Mutating a nanobody against a Pseudofrankia DUF4232 protein

The target is a DUF4232 domain-containing protein from Pseudofrankia, possibly one domain of it: MTVTACDGGDGSSVEPPVGTSTAGTSEPATPGTGGPTSPTGSASQGSGVGTTRPPTTAPAVPTCAASVLAAAIAGSEGAAGTVYTRITLTNNSSARCTLRGYPGASFADAAGNQLGAPADRTGNAGAAVVLAGGGKAEFTVLIAQTGALPGCDTPAGSTSAANLRVYPPDNTVALLVPMPQGQLACKSPSIHQLRVTSVAASR

The starting nanobody, numbered sequentially along its chain: QVQLVESGGGLVRTGGSLRLSCAASGSTSDELVTKWYRQAPGLQREWIATIEDSRFIYYASSVEGRFTGSRENEETVYLYLNNLEPEDTAVYYCEVFDLDEFKSYWGQGTQVTVSS

Predicted complex (target, then binder):
């Protein structure tokens, strides 16, 4: 089986997705806070900060934080140069929360260090998924096999991947998913071994 | 329901070329992977190509260099068969794997016959 895994179509660097909508979400600290007691404006304000602020009213169903989610492999398919791996994200809290957009993904060694490039996004973003307690969302990771990737098909170019680091959409904290024994990661950060689809409701 | 139609088969002389088409209709997903297989009389079905996107196209060694796959759009993929030989005679099938549903769909096949 001959595999040609690369051309120039992907162009950009891969980053964890930022899947949340900006549809008026925001946080309450506001500021309003009335806070500021004597006009010292503290807390709140709001003032002059160059960061994006949440809306003054939180959304009715907040984004699922990584701390309430568990990630696990639900199945795999393929083997002709790419393995398609289905990952579930389960809401382990009792409260509803929302996921929308693309997870981030990268391989990691047993010590937790990232191996190779983070995943590219593939397909189109899907609709938001609302998870009740115990609810599940799913996405697919496309894992190009190192034997199919020039630069990764030698012992020097690849290494064992202990885990897949999964960043749920709009999260900067990763969940670790143990990989099957023998999974190899491409060491080079310029070789794009991984792609992810957006999250969708579990069927 | 995804419906797959292969087309473009036919009779061609040795050294000739054909373009096969795999068209998936009824899908709401744009995350499809198309795989091509062929089955010659009396033999097992053989994988010959996988087209994910423009960057990830894989070929069996038996056809590499002669066959070229390309994705026209989310629903349609072509397989160009060049320098055909009598041993390329087979029914050619496409399989579409939907990454969102995590499920495969198969076409009914298109006959390619290469005469000497």
């Amino acid at each position: 089986m001959t595999v040609t895994a690369c051309d120039g179509g992907d162009g950009s660097s891969v980053e964890p997705p930022v899947g949340t909508s900006t549809a008026g979400t925001s946080e309450p600290a506001t500021p309003g806070t009335g806070g500021p007691t004597s006009p010292t404006g503290s807390a709140s304000q709001g003032s002059g900060v160059g960061t994006t602020r949440p809306p003054t009213t939180a959304p009715a169903v907040p984004t699922c934080a990584a701390s309430v989610l568990a990630a696990a492999i639900a199945g795999s398919e393929g083997a002709a140069g790419t393995v398609y791996t289905r990952i579930t994200l389960t809401n382990n809290s009792s409260a509803r929360c929302t996921l929308r957009g693309y997870p981030g993904a990268s391989f990691a060694d047993a010590a937790g260090n990232q191996l190779g490039a983070p995943a590219d996004r593939t397909g189109n973003a899907g609709a938001a998924v609302v998870l009740a307690g115990g609810g599940k969302a799913e996405f697919t990771v496309l894992i190009a096999q190192t034997g199919a990737l020039p630069g990764c098909d030698t012992p020097a170019g690849s290494t064992s991947a202990a885990n897949l680091r999964v960043y749920p959409p709009d999260n900067t904290v990763a969940l670790l998913v143990p990989m099957p024994q023998g999974q190899l990661a491409c060491k080079s950060p310029s070789i794009h071994q991984l792609r992810v689809t957006s999250v969708a409701a579990s069927r | 329901q995804v419906q797959l139609v292969e087309s473009g088969g036919g009779l061609v002389r040795t050294g000739g070329s054909l373009r096969l088409s795999c068209a998936a209709s009824g899908s709401t997903s744009d995350e499809l992977v198309t795989k091509w297989y062929r089955q010659a009389p009396g033999l097992q079905r053989e994988w010959i190509a996988t087209i994910e996107d423009s960057r990830f196209i894989y070929y069996a060694s038996s056809v590499e260099g002669r066959f070229t796959g390309s994705r026209e759009n989310e629903e349609t993929v072509y397989l160009y068969l060049n320098n055909l030989e009598p041993e390329d005679t087979a029914v050619y099938y496409c399989e579409v794997f939907d990454l969102d549903e995590f499920k495969s769909y198969w076409g009914q096949g298109t006959q390619v016959t290469v005469s000497s």

Nothing here was measured: all structures and all effects on binding are computed predictions.

Step 1. Q: What do Thr50Trp and Asp100Glu do to the starting binder? A: Predicted binding is greatly reduced, and the start remains the incumbent. Thr50 in CDR2 only grazed target Tyr84, while the backbone of Asp100 in CDR3 hydrogen-bonded to target Arg86. The variant has no reliable pose; perhaps tryptophan is too bulky here.

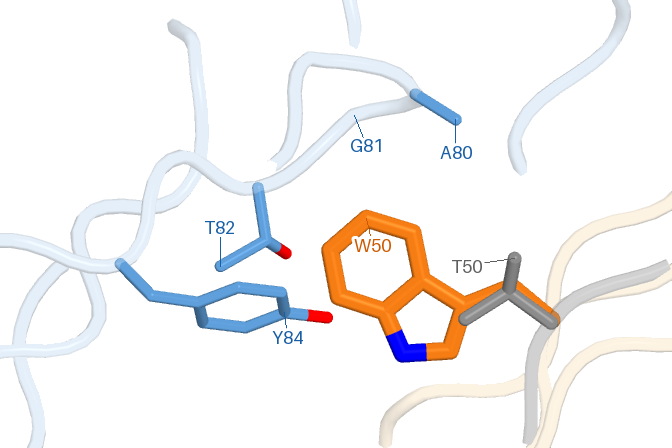
Thr50Trp overlaid on the earlier pose near target Thr82 and Tyr84, with the old side chain gray, the new one orange and target residues blue. These views use one predicted model apiece and draw its polar contacts as dashes; the description keeps to bonds found in a majority of the models.

Step 2. Q: How do Glu31Asn and Phe56Tyr fare? A: Predicted affinity rises, and this becomes the incumbent. Glu31 in CDR1 rested against target Gly123 and Thr197; Asn31 hydrogen-bonds to target Thr122 and the backbone of Thr122 and Gly123. A short amide plausibly suits this loop. Tyr56 in CDR2 lies against target Arg195 as phenylalanine did, while binder Arg55 loses both its salt bridge to target Asp120 and its unfavorable closeness to Arg195.

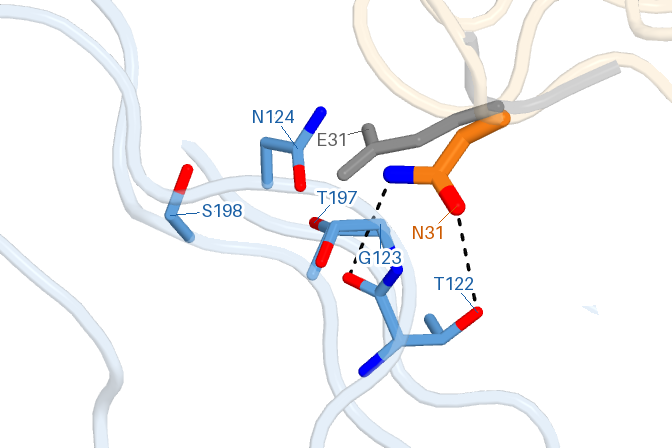
Glu31Asn beside target Thr122, Gly123 and Asn124.

Step 3. Q: What follows from Glu52Tyr, Ile57Ser and Asp100Tyr? A: The variant ranks far worse. Tyr52 in CDR2 keeps a hydrogen bond to target Thr82 but gives up glutamate's bond to Tyr84 and salt bridge to Arg195, a likely cost. Ser57 loses a faint touch on target Thr2, and Tyr100 trades target Arg86 for Ala200. The pose shifts, taking binder Asn31 off target Thr122.

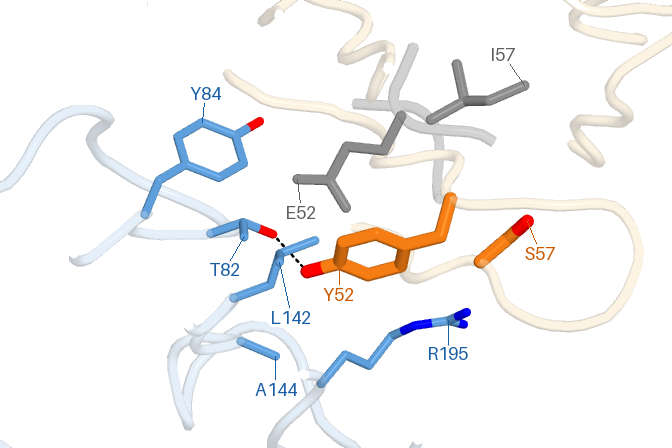
Glu52Tyr and Ile57Ser with target Thr82, Tyr84 and Arg195.

Step 4. Q: And Tyr58Gln, Tyr59Trp and Phe97Ile? A: They are predicted to impair binding severely. In CDR2, Tyr58 lay against target Ala80 and Gly81 and hydrogen-bonded to Thr82, while Tyr59 touched target Thr2. Phe97 in CDR3 covered target Glu77 and Tyr84. No dependable pose emerges, possibly because glutamine and isoleucine cannot replace flat rings.

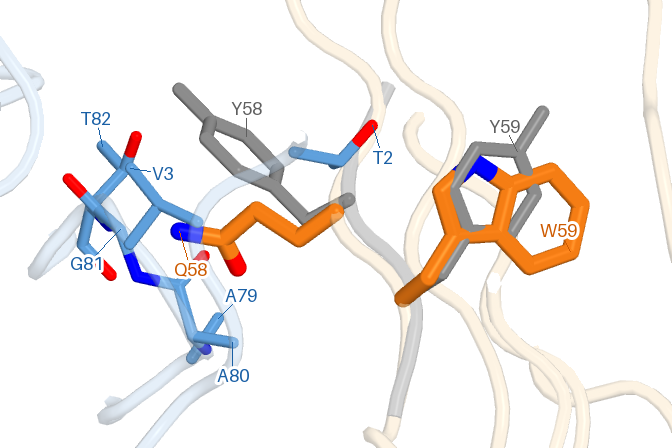
Tyr58Gln and Tyr59Trp overlaid on the earlier pose near target Thr2, Ala80 and Thr82.

Step 5. Q: What happens with Tyr56Gln and Phe102Asn? A: Predicted affinity falls steeply. Tyr56 leaned on target Arg195, and Phe102 in CDR3 spread across target Gly75, Ser76, Glu77, Tyr84, Arg86 and Thr140. A small polar amide probably cannot cover that stretch of strands, though the variant's pose is too uncertain to show it.

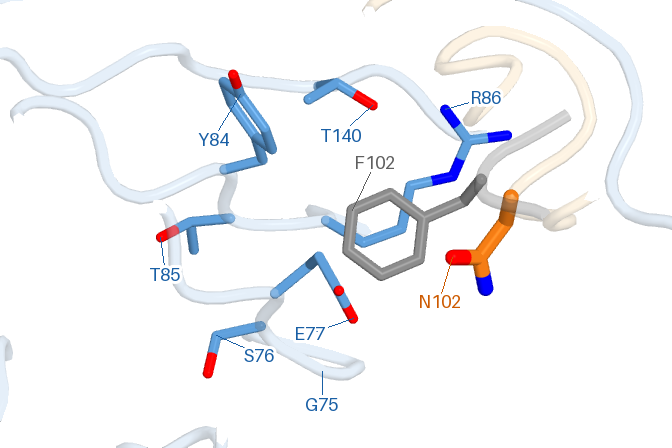
Phe102Asn overlaid on the earlier pose near target Glu77, Tyr84 and Arg86.

Step 6. Q: How does the binder take Tyr58Asn, Asp100Asn and Phe102Tyr? A: It ranks far worse, with no trustworthy pose. Asn58 removes the ring beside target Ala80 and Gly81, and Asn100 removes a charge from a residue whose backbone bonded to target Arg86. Tyr102 keeps its ring but adds a hydroxyl, which may fit poorly; the companion mutations leave that open.

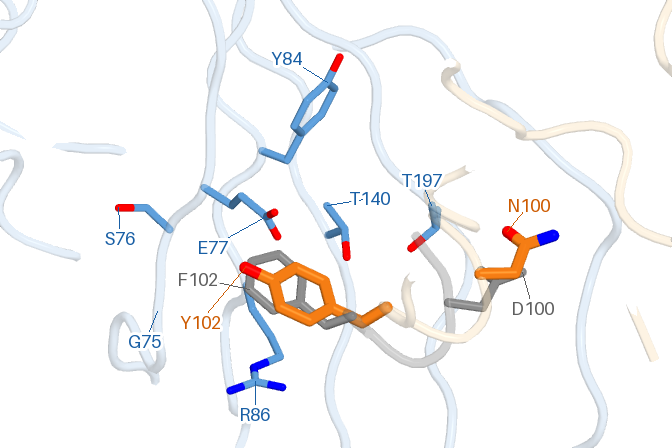
Phe102Tyr and Asp100Asn with target Glu77, Tyr84 and Arg86.

Step 7. Q: What is the effect of Tyr56Glu and Glu101Gln? A: Predicted binding drops sharply. Glutamate might be expected to pair with target Arg195, yet Glu56 hardly reaches it, suggesting that the ring served better than an opposite charge. Position 101 in CDR3, previously just brushing target Arg86 and Arg203, gains a backbone hydrogen bond to Arg203.

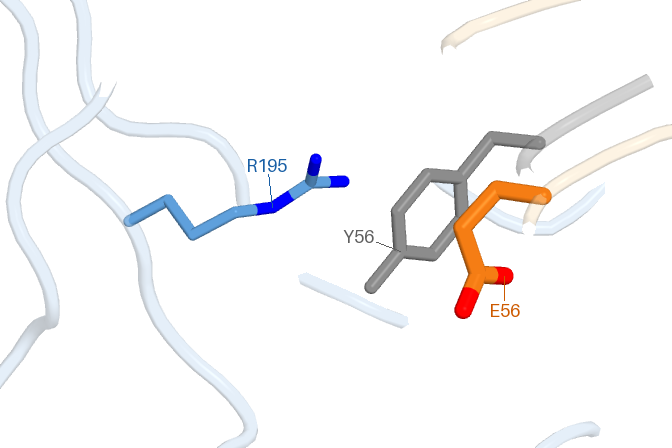
Tyr56Glu beside target Arg195.

Step 8. Q: What about Asp100Trp with Phe102Asp? A: The pair is predicted to impair binding heavily, and no pose is convincing. A large ring replaces the aspartate whose backbone bonded to target Arg86. Asp102 puts a negative charge where phenylalanine lay against target Glu77, so repulsion may compound the lost packing.

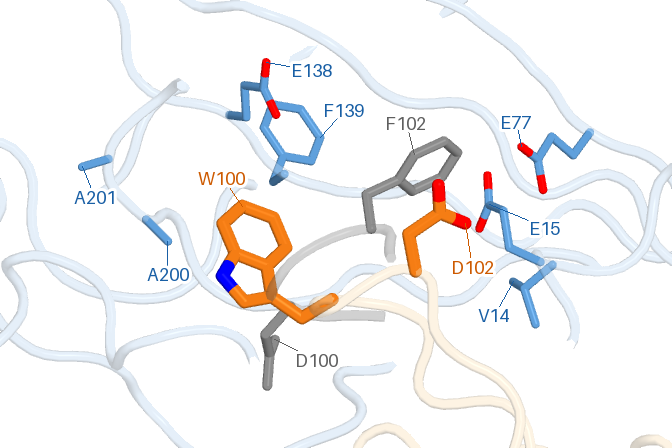
Phe102Asp and Asp100Trp with target Glu77, Glu138 and Phe139.

Step 9. Q: Where do Val33Glu, Glu52Gln and Ile57Leu lead? A: Predicted affinity falls. In a shifted pose, Glu33 in CDR1 adds a hydrogen bond to target Tyr84, which valine simply rested on, and Leu57 makes no lasting contact. Gln52 hydrogen-bonds to target Thr122 and Arg195 but leaves Thr82 and Tyr84. Being neutral, it cannot keep the salt bridge, which may explain the decline.

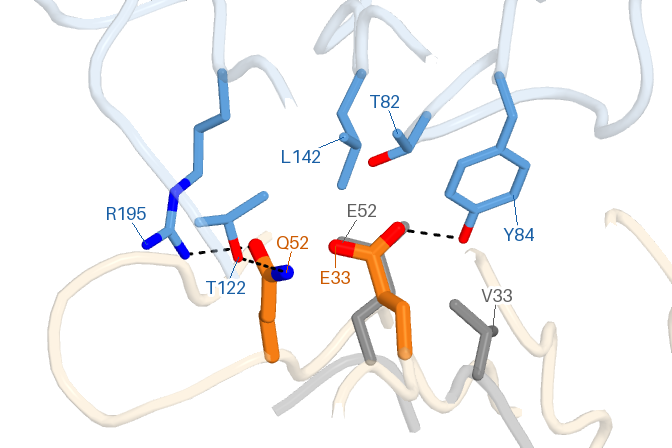
Glu52Gln and Val33Glu with target Thr82, Tyr84 and Arg195.

Step 10. Q: How do Tyr56His, Tyr58Phe and Phe102Glu compare with the incumbent? A: They rank far worse, without a credible pose. The ring against target Arg195 shrinks, the hydroxyl available to target Thr82 disappears, and an acid again replaces the ring beside target Glu77. Any of these could contribute.

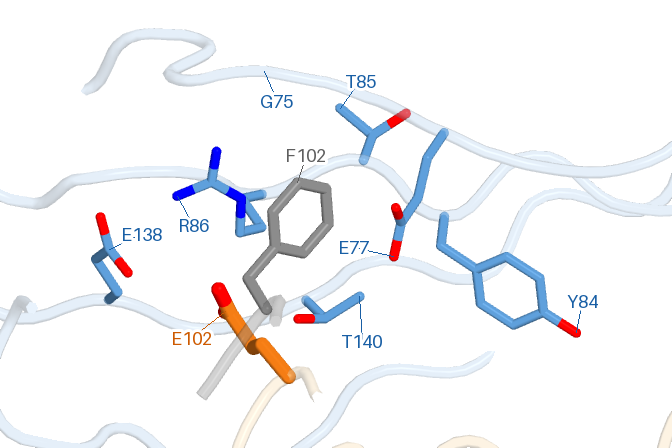
Phe102Glu with target Glu77, Tyr84 and Arg86.

Step 11. Q: What comes of Val33Asp, Tyr56Lys and Leu99Ile? A: Predicted binding is reduced. The pose moves, and Asp33 gains a hydrogen bond to target Tyr84 and a salt bridge to Arg195. Lys56 leaves that like-charged arginine for the backbone of target His192. Ile99 in CDR3 keeps target Leu142 but loses leucine's packing on Tyr84 and backbone bonds to Arg86 and Thr140. The losses apparently outweigh the gains.

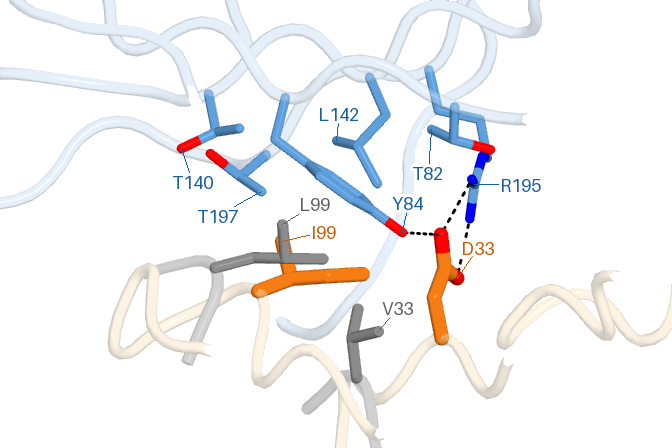
Leu99Ile and Val33Asp with target Tyr84, Leu142 and Arg195.

Step 12. Q: What do Asn31Leu, Glu101Lys and Ser104Arg bring? A: They are predicted to improve binding, and the variant replaces the incumbent. Leu31 forfeits the hydrogen bonds to target Thr122 and Gly123, merely resting on Gly123, and Lys101 only brushes target Arg86. Arg104 in CDR3 forms a salt bridge to target Glu77 where serine had no stable contact. That pairing may drive the gain, but the pose also shifts, letting binder Lys35 bond to the backbone of target Ala80 and Thr82.

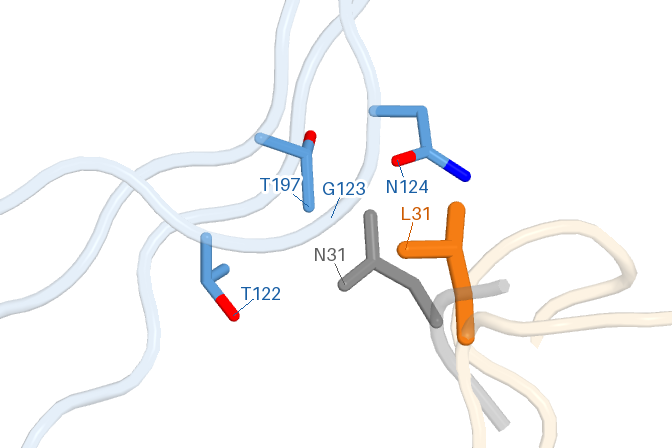
Asn31Leu beside target Thr122, Gly123 and Asn124.

Step 13. Q: How do Tyr58Phe, Leu99Ile and Phe102Asn turn out? A: Predicted affinity plunges, and the pose is unresolved. In the incumbent, Tyr58 lies against target Ala144 and Leu149 and hydrogen-bonds to Arg195, which phenylalanine's side chain cannot do. Ile99 changes the shape presented to target Tyr84 and Leu142, and Asn102 again removes the broadly packed ring, a recurring suspect.

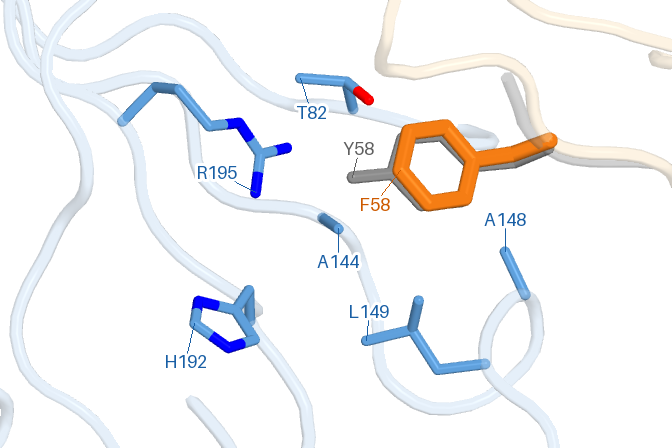
Tyr58Phe overlaid on the earlier pose near target Ala144, Leu149 and Arg195.

Step 14. Q: What results from Leu31Asn, Val33Ser and Asp53Asn? A: Predicted binding is improved, giving a new incumbent. Asn31 restores hydrogen bonds to the side chain and backbone of target Thr122. Ser33 only skims target Tyr84, where valine packed, and Asn53 in CDR2 loses aspartate's bond to Thr122. As the pose adjusts, binder Lys35 reaches target Ala79, and framework Tyr37 bonds to the backbone of target Ala80. Both the amide at 31 and the new seating may help.

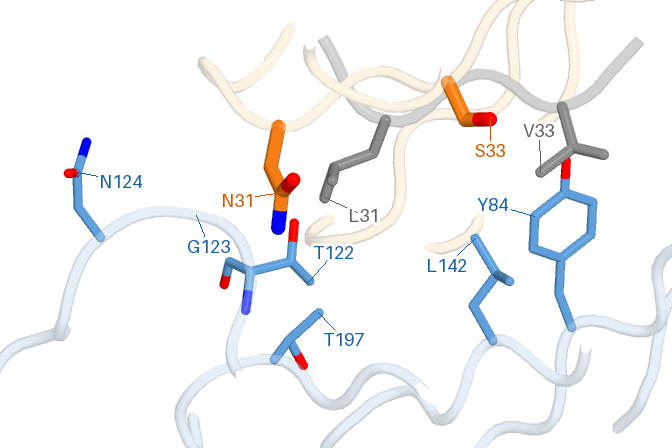
Leu31Asn and Val33Ser with target Tyr84, Thr122 and Gly123.

Step 15. Q: What if Asn31Leu, Lys101Glu and Arg104Ser are combined? A: The design ranks far worse. Leu31 loses hold of the target, and position 101 has no persistent contact with either charge. Ser104 hydrogen-bonds to target Glu77 but lacks arginine's salt bridge and its bond to the Gly78 backbone. In the altered pose, binder Tyr37 leaves target Ala80. Since Leu31 was tolerated in step 12, losing Arg104 is the likelier cause, though it is not isolated.

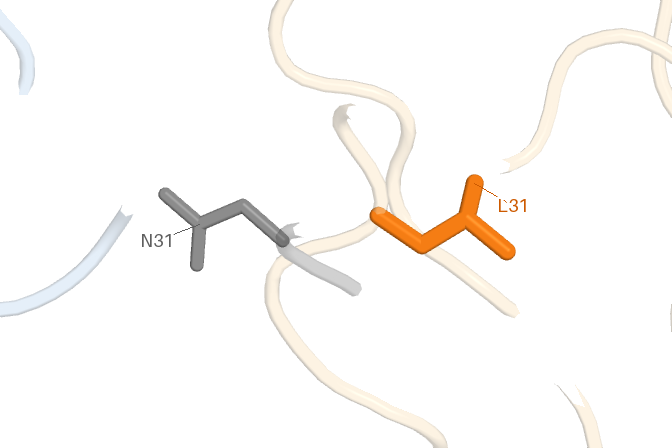
Asn31Leu, with the old binder overlaid on the new pose and no target residue near enough to draw.

Step 16. Q: How do Ser33Thr, Tyr56Ile and Asp100Thr perform? A: They are predicted to impair binding. Thr33 packs more fully on target Tyr84, and position 100 stays marginal. Ile56 still meets target Arg195 but cannot make tyrosine's hydrogen bond to Asp120. That loss may matter, as may a shift that moves binder Asn31 from target Thr122 to Asn124.

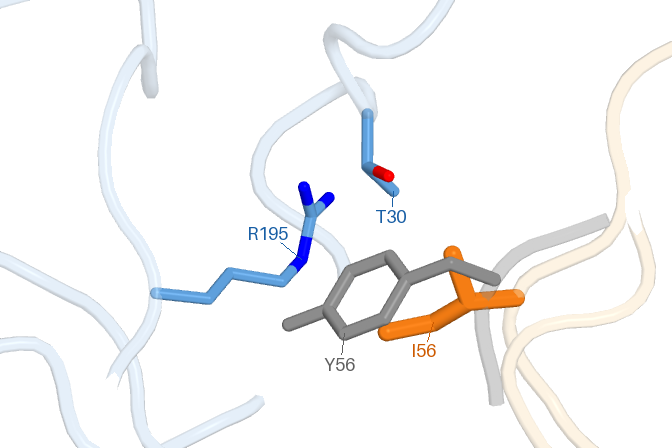
Tyr56Ile near target Thr30 and Arg195, with the old binder overlaid on the new pose.

Step 17. Q: What do Glu52Asp and Phe102Ser do? A: Predicted binding is much reduced, and no pose can be trusted. Glu52 touched target Leu142 and paired with Arg195; aspartate keeps the charge but may fall short. Serine is probably too small for the surface Phe102 covered around target Glu77, Tyr84 and Arg86.

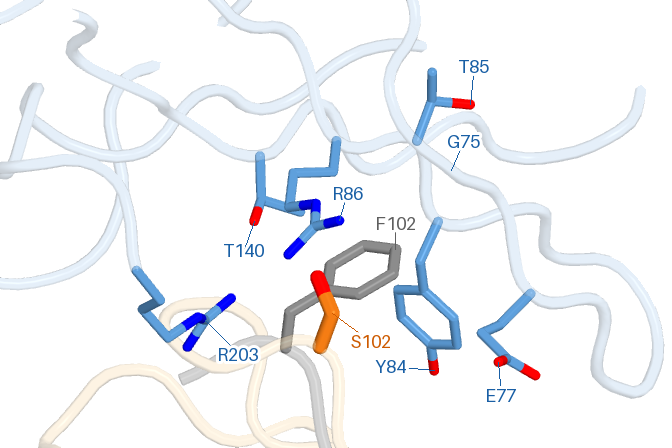
Phe102Ser overlaid on the earlier pose near target Glu77, Tyr84 and Arg86.

Step 18. Q: What is the outcome of Arg55Trp, Tyr56Phe and Phe97Leu? A: Predicted affinity falls a long way, with no settled pose. Arg55 in CDR2 scarcely touched target Ser12. Phe56 lacks the hydroxyl for target Asp120, but the starting design had a pose with it. Suspicion therefore leans toward the bulk of Trp55 or the loss of Phe97's ring against target Glu77 and Tyr84.

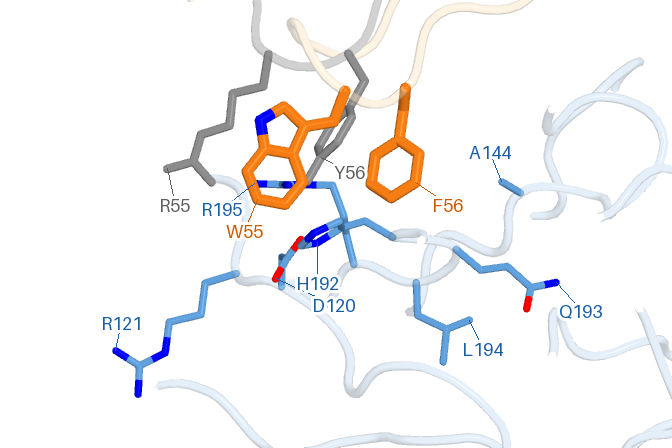
Tyr56Phe and Arg55Trp with target Asp120, His192 and Arg195.

The best design is the incumbent from step 14, which ranks far better than the start and has a confidently predicted interface. It carries Glu31Asn, Val33Ser, Asp53Asn, Phe56Tyr, Glu101Lys and Ser104Arg: QVQLVESGGGLVRTGGSLRLSCAASGSTSDNLSTKWYRQAPGLQREWIATIENSRYIYYASSVEGRFTGSRENEETVYLYLNNLEPEDTAVYYCEVFDLDKFKRYWGQGTQVTVSS

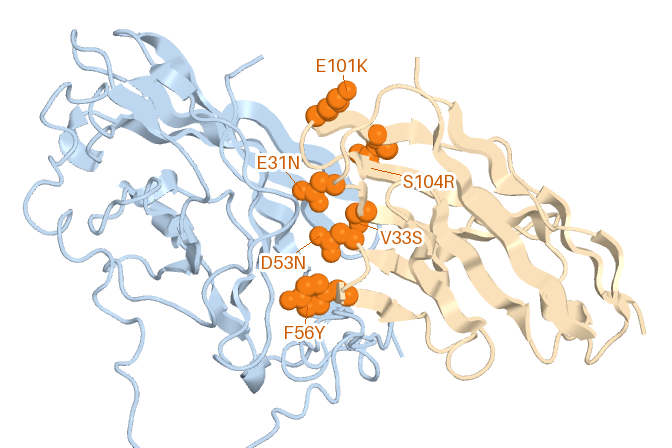
The final complex, with the target pale blue, the binder pale orange and side chains that differ from the start as orange spheres.

What does this target want from a binder? Every step combined mutations, so single-position preferences are inferences. The predictions favor a hydrophobic CDR3 over the target's strands: Phe97 and Phe102 against target Glu77 and Tyr84, and Leu99 against target Tyr84 and Leu142. Beside them, they favor a long positive side chain, Arg104, paired with target Glu77.

In CDR2 they favor Glu52 to pair with target Arg195, Tyr56 to lie against that arginine and bond to target Asp120, and Tyr58 to cover target Ala5 and Leu149. The small amide of binder Asn31 suits target Thr122, while binder Lys35, Tyr37 and Trp47 gather around target Ala80.

The predictions argue most consistently against replacing binder Phe102, since every variant that did so lacked a reliable pose, as did those replacing Tyr58 or Phe97. Variants that changed Glu52, removed Tyr56 or put an acid at position 33 also ranked worse, even when they gained new polar contacts.